# A nanobody against a Xanthomonas DUF2917 protein

The starting design is a nanobody that lays its three binding loops, CDR1 to CDR3, across strands and adjoining loops of a DUF2917 domain-containing protein from Xanthomonas.

Target: MTVGDATAWRQSPLGSYRIEVTAWEARMSLWVDTPQIVDVRAGTVLLRFDNSCWSLETAHWHSDVALELTLRKYPGDHRPAQVVAMLNCRDRSAMVASSTVCTFAELEHTLDCFLSTGEPSPPR

Starting binder: QVQLVESGGGLVQAGGSLRLSCAASGSIFRISSMGWYRQAPGKQRELVAVILRGFVTDYADSVEGRSTISSDNAKNTVYLQLSSLKPEDTAVYYCNAVRGRRGRPGEYDHYWGQGTQVTVSS

Structure prediction before any mutation:
Amino acid sequence: MTVGDATAWRQSPLGSYRIEVTAWEARMSLWVDTPQIVDVRAGTVLLRFDNSCWSLETAHWHSDVALELTLRKYPGDHRPAQVVAMLNCRDRSAMVASSTVCTFAELEHTLDCFLSTGEPSPPR
Amino acid sequence: QVQLVESGGGLVQAGGSLRLSCAASGSIFRISSMGWYRQAPGKQRELVAVILRGFVTDYADSVEGRSTISSDNAKNTVYLQLSSLKPEDTAVYYCNAVRGRRGRPGEYDHYWGQGTQVTVSS
Repeated sequence: MTVGDATAWRQSPLGSYRIEVTAWEARMSLWVDTPQIVDVRAGTVLLRFDNSCWSLETAHWHSDVALELTLRKYPGDHRPAQVVAMLNCRDRSAMVASSTVCTFAELEHTLDCFLSTGEPSPPR
Repeated sequence: QVQLVESGGGLVQAGGSLRLSCAASGSIFRISSMGWYRQAPGKQRELVAVILRGFVTDYADSVEGRSTISSDNAKNTVYLQLSSLKPEDTAVYYCNAVRGRRGRPGEYDHYWGQGTQVTVSS
């Protein structure tokens, strides 16, 4: 999120898309903010997570369709702790960790695979 | 910290084409996107085209179908090819780069070039 505009990230700059967050308490005041993306005009959900453990940490709109998300999977003991997904809301495609391209339908699986292959580094 | 140098602007006949270039230098390793904005006299600066890490391209409706943004990641340079130019495309065109802040996830700085004038005569 940009400094000084804490809520600007919820809607795309021209209003075509919206991020909706469902917050839930995992335990002991630990909150998960599970996101979904809505096409405003169609009234349809373009992206959702079946596993509510995926939490939105940050979002930045580069244009009305180009969205950069930083995501964390609760409980957050994975390495890396956060994963960046770059989204094209028009084409419903994403790029995970600047390397793997997938569709919105494949995004959750792709993120899960990324965490599996990025297993914790040796202790240091 | 990021320096942006635009080139390629000028005077062109309606129906003609121009290619704008923008080279980024300095602390460039966390640039998330580069793009082009324009500002005509008396108007607000508006997005023309953006490219996100070579993955997503997006265009303002007014130039869609008449413009192409591309990048040379090895040179950290982006190009905007404009064709079928119209007098209403006359503006100062600014290169923009968006860079993440070290240690501050989700916070970004915007960097701007000095602008290059594009003038389309009828």

Numbering is sequential along each chain, with no antibody scheme. The binder's Ser33, Leu52 and Val98 gather around target His62, while its Ser32 and Tyr108 hydrogen-bond to target Glu68. Binder Phe55 lies on a patch around target Met86, Ala94 and Met95, and binder Asp58 forms a salt bridge with target Arg90.

All structures and outcomes here are computed, and none is confirmed by experiment. Each step mutates the binder, starting from the best design so far.

## Around target His62, Glu68 and Met86

Q: Step 1 makes S33Y, V56L and P105T. Ser33 hydrogen-bonds to target His62, Val56 rests on target Ala66 and Asn88, and Pro105 grazes target Thr58 and Gln82. How does predicted binding stack up against the start?

A: Far behind it. No reliable pose emerges. Tyrosine may be too bulky beside His62, but any of the mutations could be responsible.

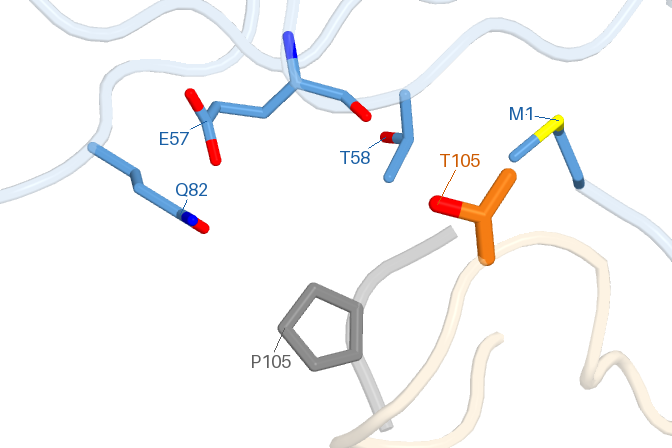
P105T is overlaid on the earlier pose near target Thr58 and Gln82, with the old side chain gray, the new one orange and target residues blue. Here and below, any dashes link polar atoms that lie close in one sampled model; the text counts only contacts that most of the models share.

Q: Step 2 makes S32K, S33N and G106S. Ser32 and Ser33 hydrogen-bond to target Glu68 and His62 respectively, and Gly106 brushes target Thr58. Would I regret ordering this variant?

A: Probably; predicted binding gets much worse, and the binder cannot be placed with confidence. Longer side chains may spoil the serines' hydrogen-bond geometry.

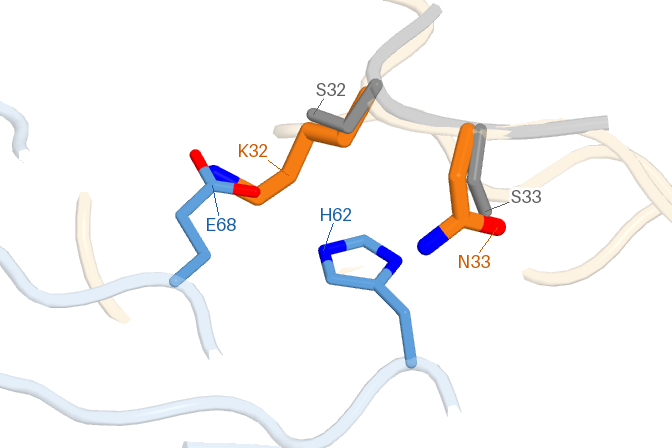
S32K and S33N are overlaid near target His62 and Glu68.

Q: Step 3 makes F55G, D58Y and E107W. Phe55 covers the target's Met86 patch, Asp58 engages target Ser63, Val65 and Arg90, and Glu107 has no lasting partner. What is the predicted effect on binding?

A: Strongly negative, with no dependable pose. Removing an aromatic ring and a salt bridge together probably strips CDR2 of its grip.

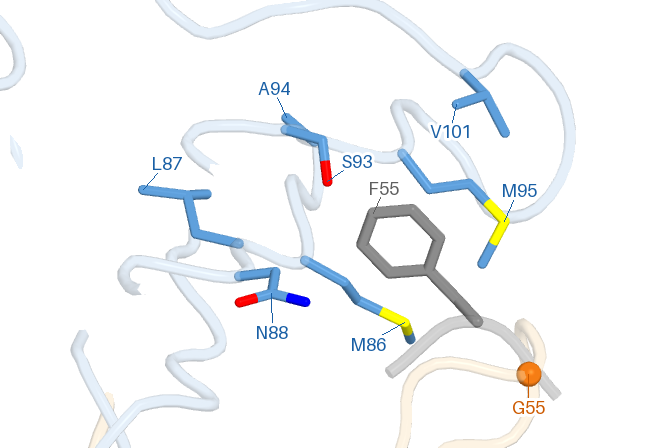
F55G is overlaid near target Met86, Ala94 and Met95.

Q: Step 4 makes S32G, E107D and H110Y. Ser32 bonds to target Glu68, Glu107 has no regular contact, and His110 skims target His60. Claim: this variant is a better predicted binder. Agree or disagree?

A: Disagree; it is predicted to bind far worse, and its placement is uncertain. Glycine lacks the hydroxyl that reaches Glu68, which may contribute.

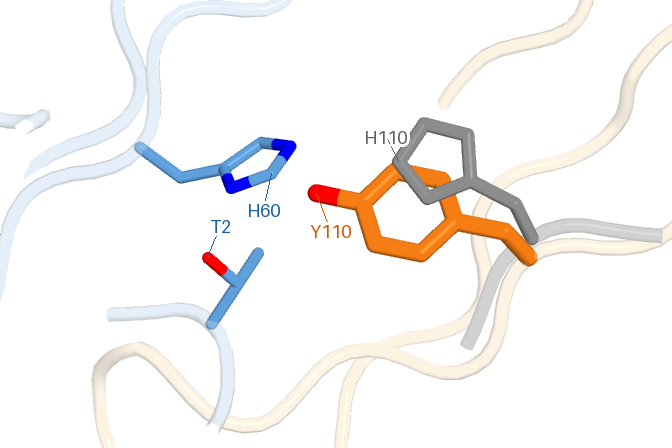
H110Y is overlaid near target Thr2 and His60.

Q: Step 5 makes S32N and V98A, replacing partners of target Glu68 and His62 respectively. Does this reduce the binder's modelled hold?

A: Yes, the predicted hold is greatly reduced. With no trustworthy pose, the contacts cannot say which mutation matters.

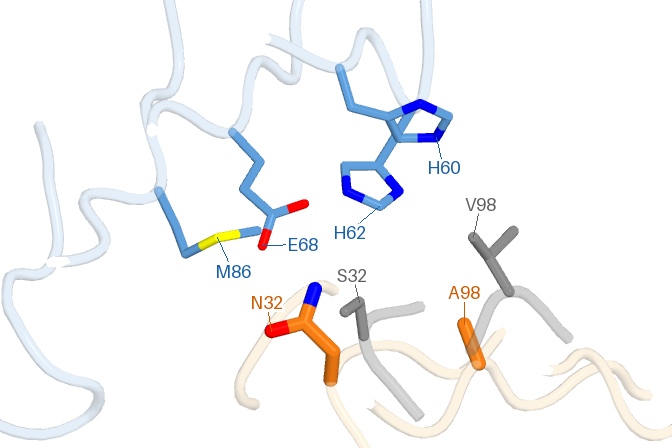
S32N and V98A appear with target His60, His62, Glu68 and Met86.

Q: Step 6 makes F55N and D58P. Phe55 sits on the target's Met86 patch, and Asp58 pairs with target Arg90. How does predicted binding compare with the best design so far?

A: It falls far behind, with no settled pose, so the starting design stays. Asparagine probably covers the greasy patch poorly, and proline cannot form the salt bridge.

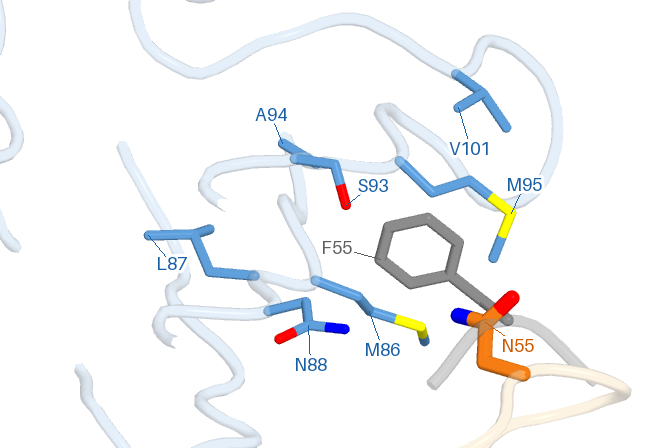
F55N is overlaid near target Met86, Asn88 and Met95.

## Target His60 and the CDR2 contacts

Q: Step 7 makes G54N and Y108I. Gly54 has no consistent contact, while Tyr108 leans on target His60 and Glu68 and hydrogen-bonds to the latter. Is this an order I would regret?

A: No, predicted binding improves, and both mutations are kept. Ile108 retains only His60, and Asn54 finds no steady partner. Binder Leu52 gains target Ala66, while other CDR2 packing is lost. The tyrosine's hydrogen bond seems dispensable, but the contacts do not explain the gain.

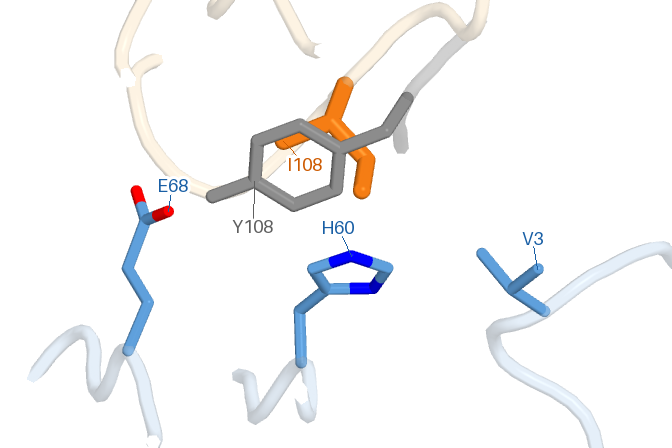
Y108I appears with target Val3, His60 and Glu68.

Q: Step 8 makes L52Q, F55H and V98Y. Leu52 touches target His62, Ala66 and Met86, Phe55 covers the neighboring patch, and Val98 meets His62. In brief, what is the effect on predicted binding?

A: Very negative. No convincing pose is found, perhaps because glutamine and histidine are too polar for the surface around Met86.

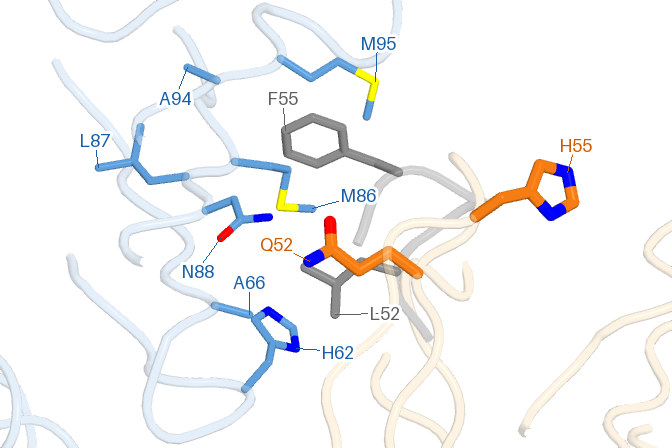
F55H and L52Q are overlaid near target His62, Met86 and Met95.

Q: Step 9 makes L52Q, R53Y and F55L. Leu52 and Phe55 share target Met86, and Arg53 just reaches target Met95. Claim: predicted binding beats the best design so far. Agree or disagree?

A: Disagree; computed binding is far worse, and the pose is unresolved. Leucine keeps position 55 nonpolar, but its smaller surface or the polar Gln52 may be costly.

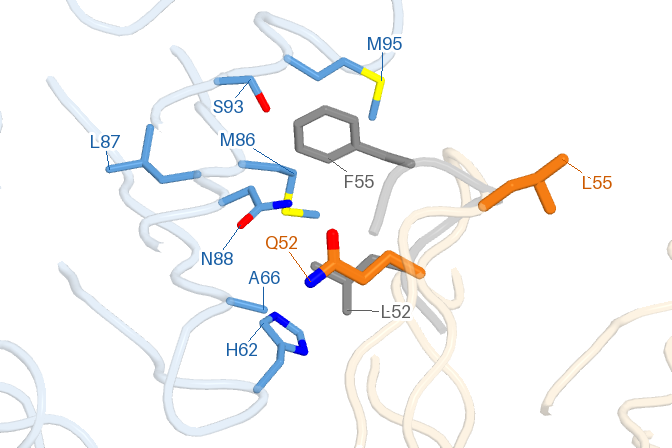
F55L and L52Q are overlaid near target Ala66, Met86 and Met95.

## CDR3 and its neighbors on the target strands

Q: Step 10 makes V98N, P105I and I108L. The old residues rest on target His62, Val84 and His60 respectively. Does the modelled hold weaken?

A: No, the predicted hold becomes firmer, and all three mutations carry forward. In a shifted pose, Ile105 meets target Trp9 and Thr58, Leu108 keeps His60, and Asn98 only brushes His62. Some CDR2 packing lost in step 7 returns. The benefit may come from this overall reseating.

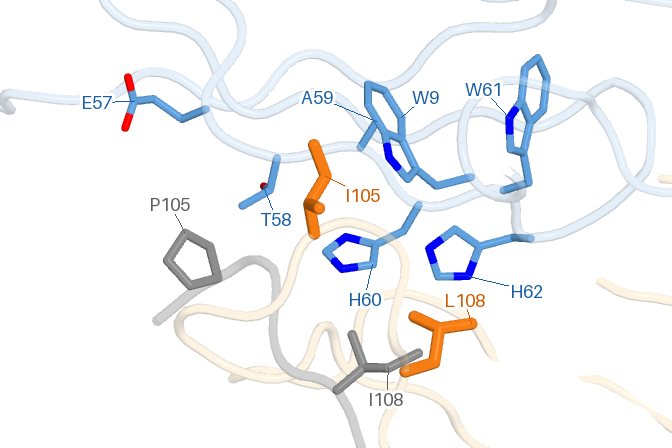
P105I and I108L appear near target Trp9, Thr58 and His60, with the old binder laid onto the new pose.

Q: Step 11 makes V50I, I105F and G106V. Val50 grazes target His62 and Ser63, Ile105 touches target Trp9 and Thr58, and Gly106 shares a backbone hydrogen bond with target Ala59. How does predicted binding stack up against the best design so far?

A: Behind it. Ile50 presses on His62 and binder Arg104 gains a salt bridge to target Asp33, but Phe105 keeps only Trp9. The Val106 backbone bonds to target His60 instead of Ala59, and binder Glu107 loses its backbone bond to His60. Disturbed backbone pairing may outweigh the additions.

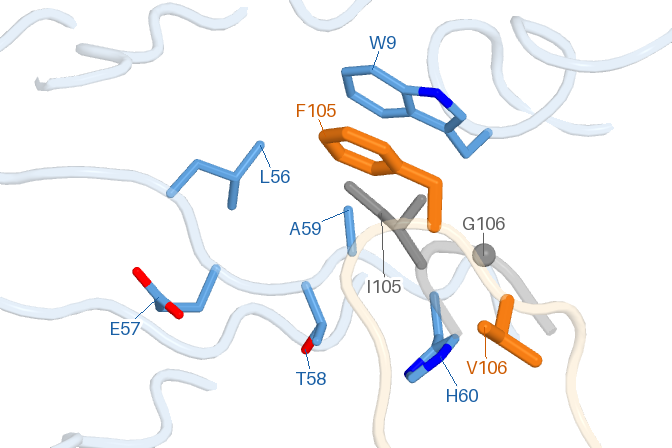
I105F and G106V appear with target Trp9, Thr58, Ala59 and His60.

Q: Step 12 makes S32R, R53G and I105P. Ser32 bonds to target Glu68, Arg53 lies against target Met86, and Ile105 against target Trp9 and Thr58. Would I regret ordering it?

A: No, it improves predicted binding, and all three mutations stay. The pose shifts: Arg32 forms a salt bridge with Glu68 and touches target Val84, the restored Pro105 sits on target Gln82 and Val84, and Gly53 makes only light contact. Binder Leu47, Val50 and Phe55 gain packing, though the backbone bond to target Ala59 goes. Charge pairing plausibly helps, but it is not tested alone.

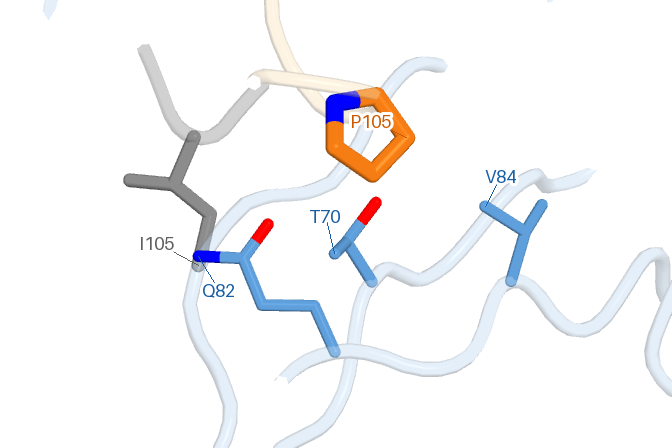
I105P appears near target Thr70, Gln82 and Val84, with the old binder laid onto the new pose.

## Between target His62, Ala66 and Met86

Q: Step 13 makes L52V, G53D and P105L. Leu52 spans target His62, Ala66 and Met86, Gly53 skims target Met86 and Met95, and Pro105 rests on target Gln82 and Val84. What is the predicted effect on binding?

A: Sharply negative. The pose shifts, with Val52 keeping the same partners and Asp53 pressing on both methionines. Leu105 has no stable contact. Placing a charge against nonpolar side chains and losing the proline's packing are both plausible costs.

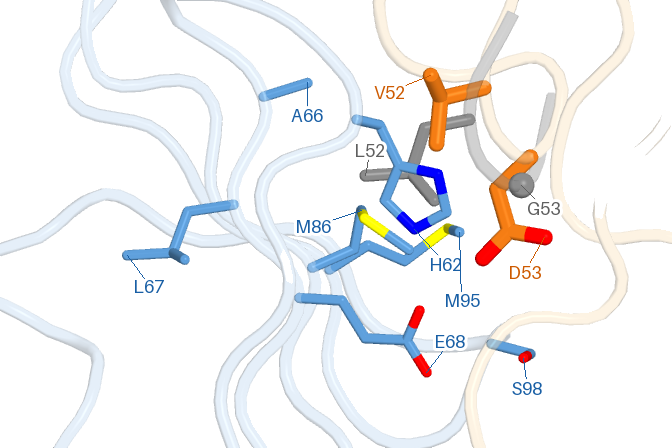
L52V and G53D appear with target His62, Ala66, Met86 and Met95.

Q: Step 14 makes L52Q, P105S and H110Y. Leu52 spans target His62, Ala66 and Met86, Pro105 meets target Gln82 and Val84, and His110 has no steady partner. Claim: this is a better predicted binder. Agree or disagree?

A: Disagree; it is expected to bind far worse and yields no credible pose. Making two nonpolar contact residues polar is a likely cause.

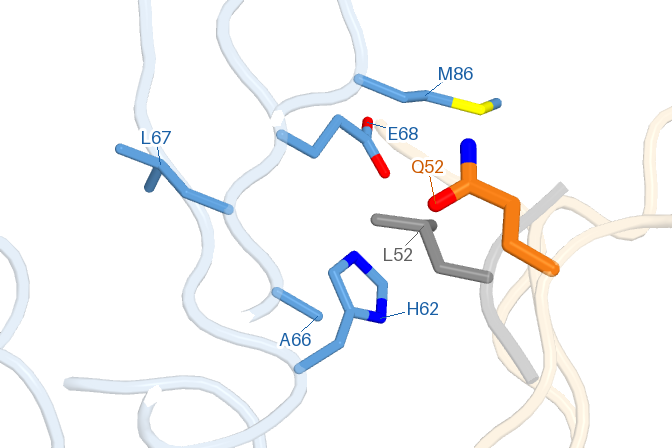
L52Q is overlaid near target His62, Ala66 and Met86.

Q: Step 15 makes L52I, T57D and P105L. Leu52 and Pro105 start with those same partners, and the Thr57 backbone bonds to target Arg90. May I ask whether the modelled hold is reduced?

A: Yes, the predicted hold drops greatly. In a different pose, Ile52 keeps only target His62, Asp57 loses steady contact, and Leu105 meets target Trp9. Side-chain shape may matter at 52, although the rearrangement obscures the cause.

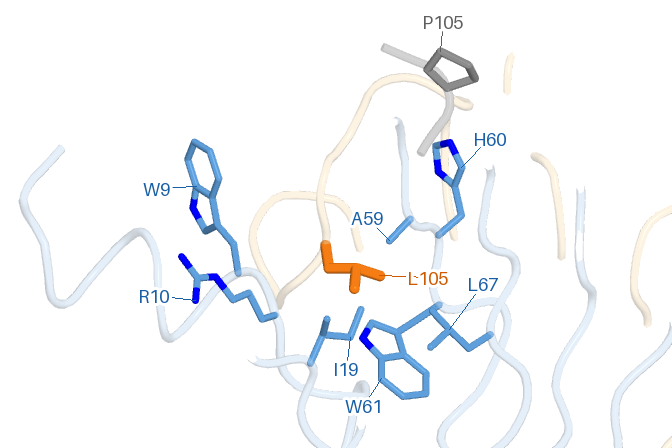
P105L appears near target Trp9 and His60, with the old binder laid onto the new pose.

Q: Step 16 makes L52A, G53R and H110D. Leu52 touches target His62, Ala66 and Met86, Gly53 brushes target Met86 and Met95, and His110 lacks a regular contact. Where does predicted binding stand against the best design so far?

A: Far behind. Arg53 gains a salt bridge to target Glu68, a hydrogen bond to target Ser98 and packing on Met86, while Asp110 stays unengaged. However, Ala52 loses Ala66, and binder Arg32, Val50 and Phe55 each lose some packing. The new bonds apparently cannot make up for a looser fit.

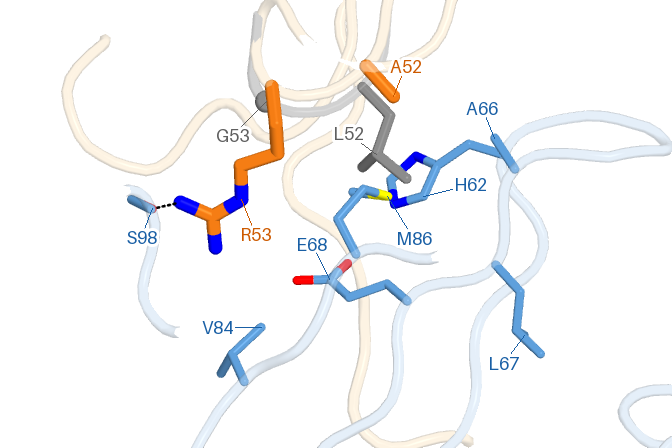
L52A and G53R appear with target Ala66, Glu68, Met86 and Ser98.

## The whole interface

The best design comes from step 12 and is predicted, with a confident interface, to bind far better than the start. It carries S32R, R53G, G54N, V98N and Y108L.

Final binder: QVQLVESGGGLVQAGGSLRLSCAASGSIFRIRSMGWYRQAPGKQRELVAVILGNFVTDYADSVEGRSTISSDNAKNTVYLQLSSLKPEDTAVYYCNANRGRRGRPGELDHYWGQGTQVTVSS

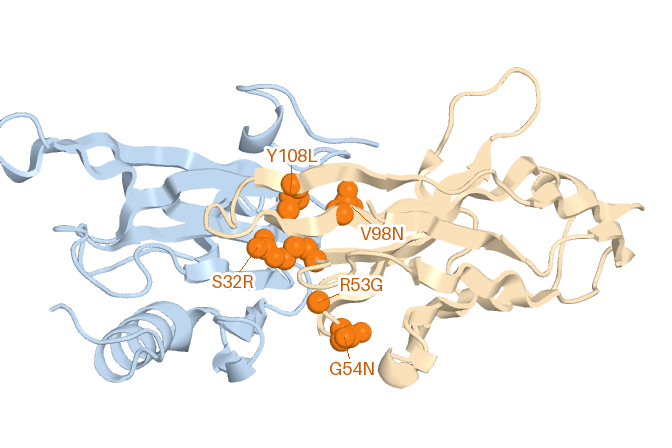
The final complex shows the target in pale blue and the binder in pale orange, with side chains that differ from the start as orange spheres.

Every step combines mutations, so preferences at single positions are inferences. The predictions favor a nonpolar center, with binder Leu52 between target His62, Ala66 and Met86, and binder Phe55 on the target's Met86 and Met95 patch. Around it they favor matched polar partners: a small Ser33 for target His62, an acidic Asp58 for target Arg90, and Arg32 for target Glu68, although a variant with Lys32 fares poorly. In CDR3, compact nonpolar side chains suit the strands, with Pro105 on target Gln82 and Val84 and Leu108 on target His60.

The predictions disfavor every tested combination that replaces binder Ser33, Leu52, Phe55 or Asp58, even with a similar residue. They particularly discourage shrinking the nonpolar center or making it polar, even when a new salt bridge comes with the change.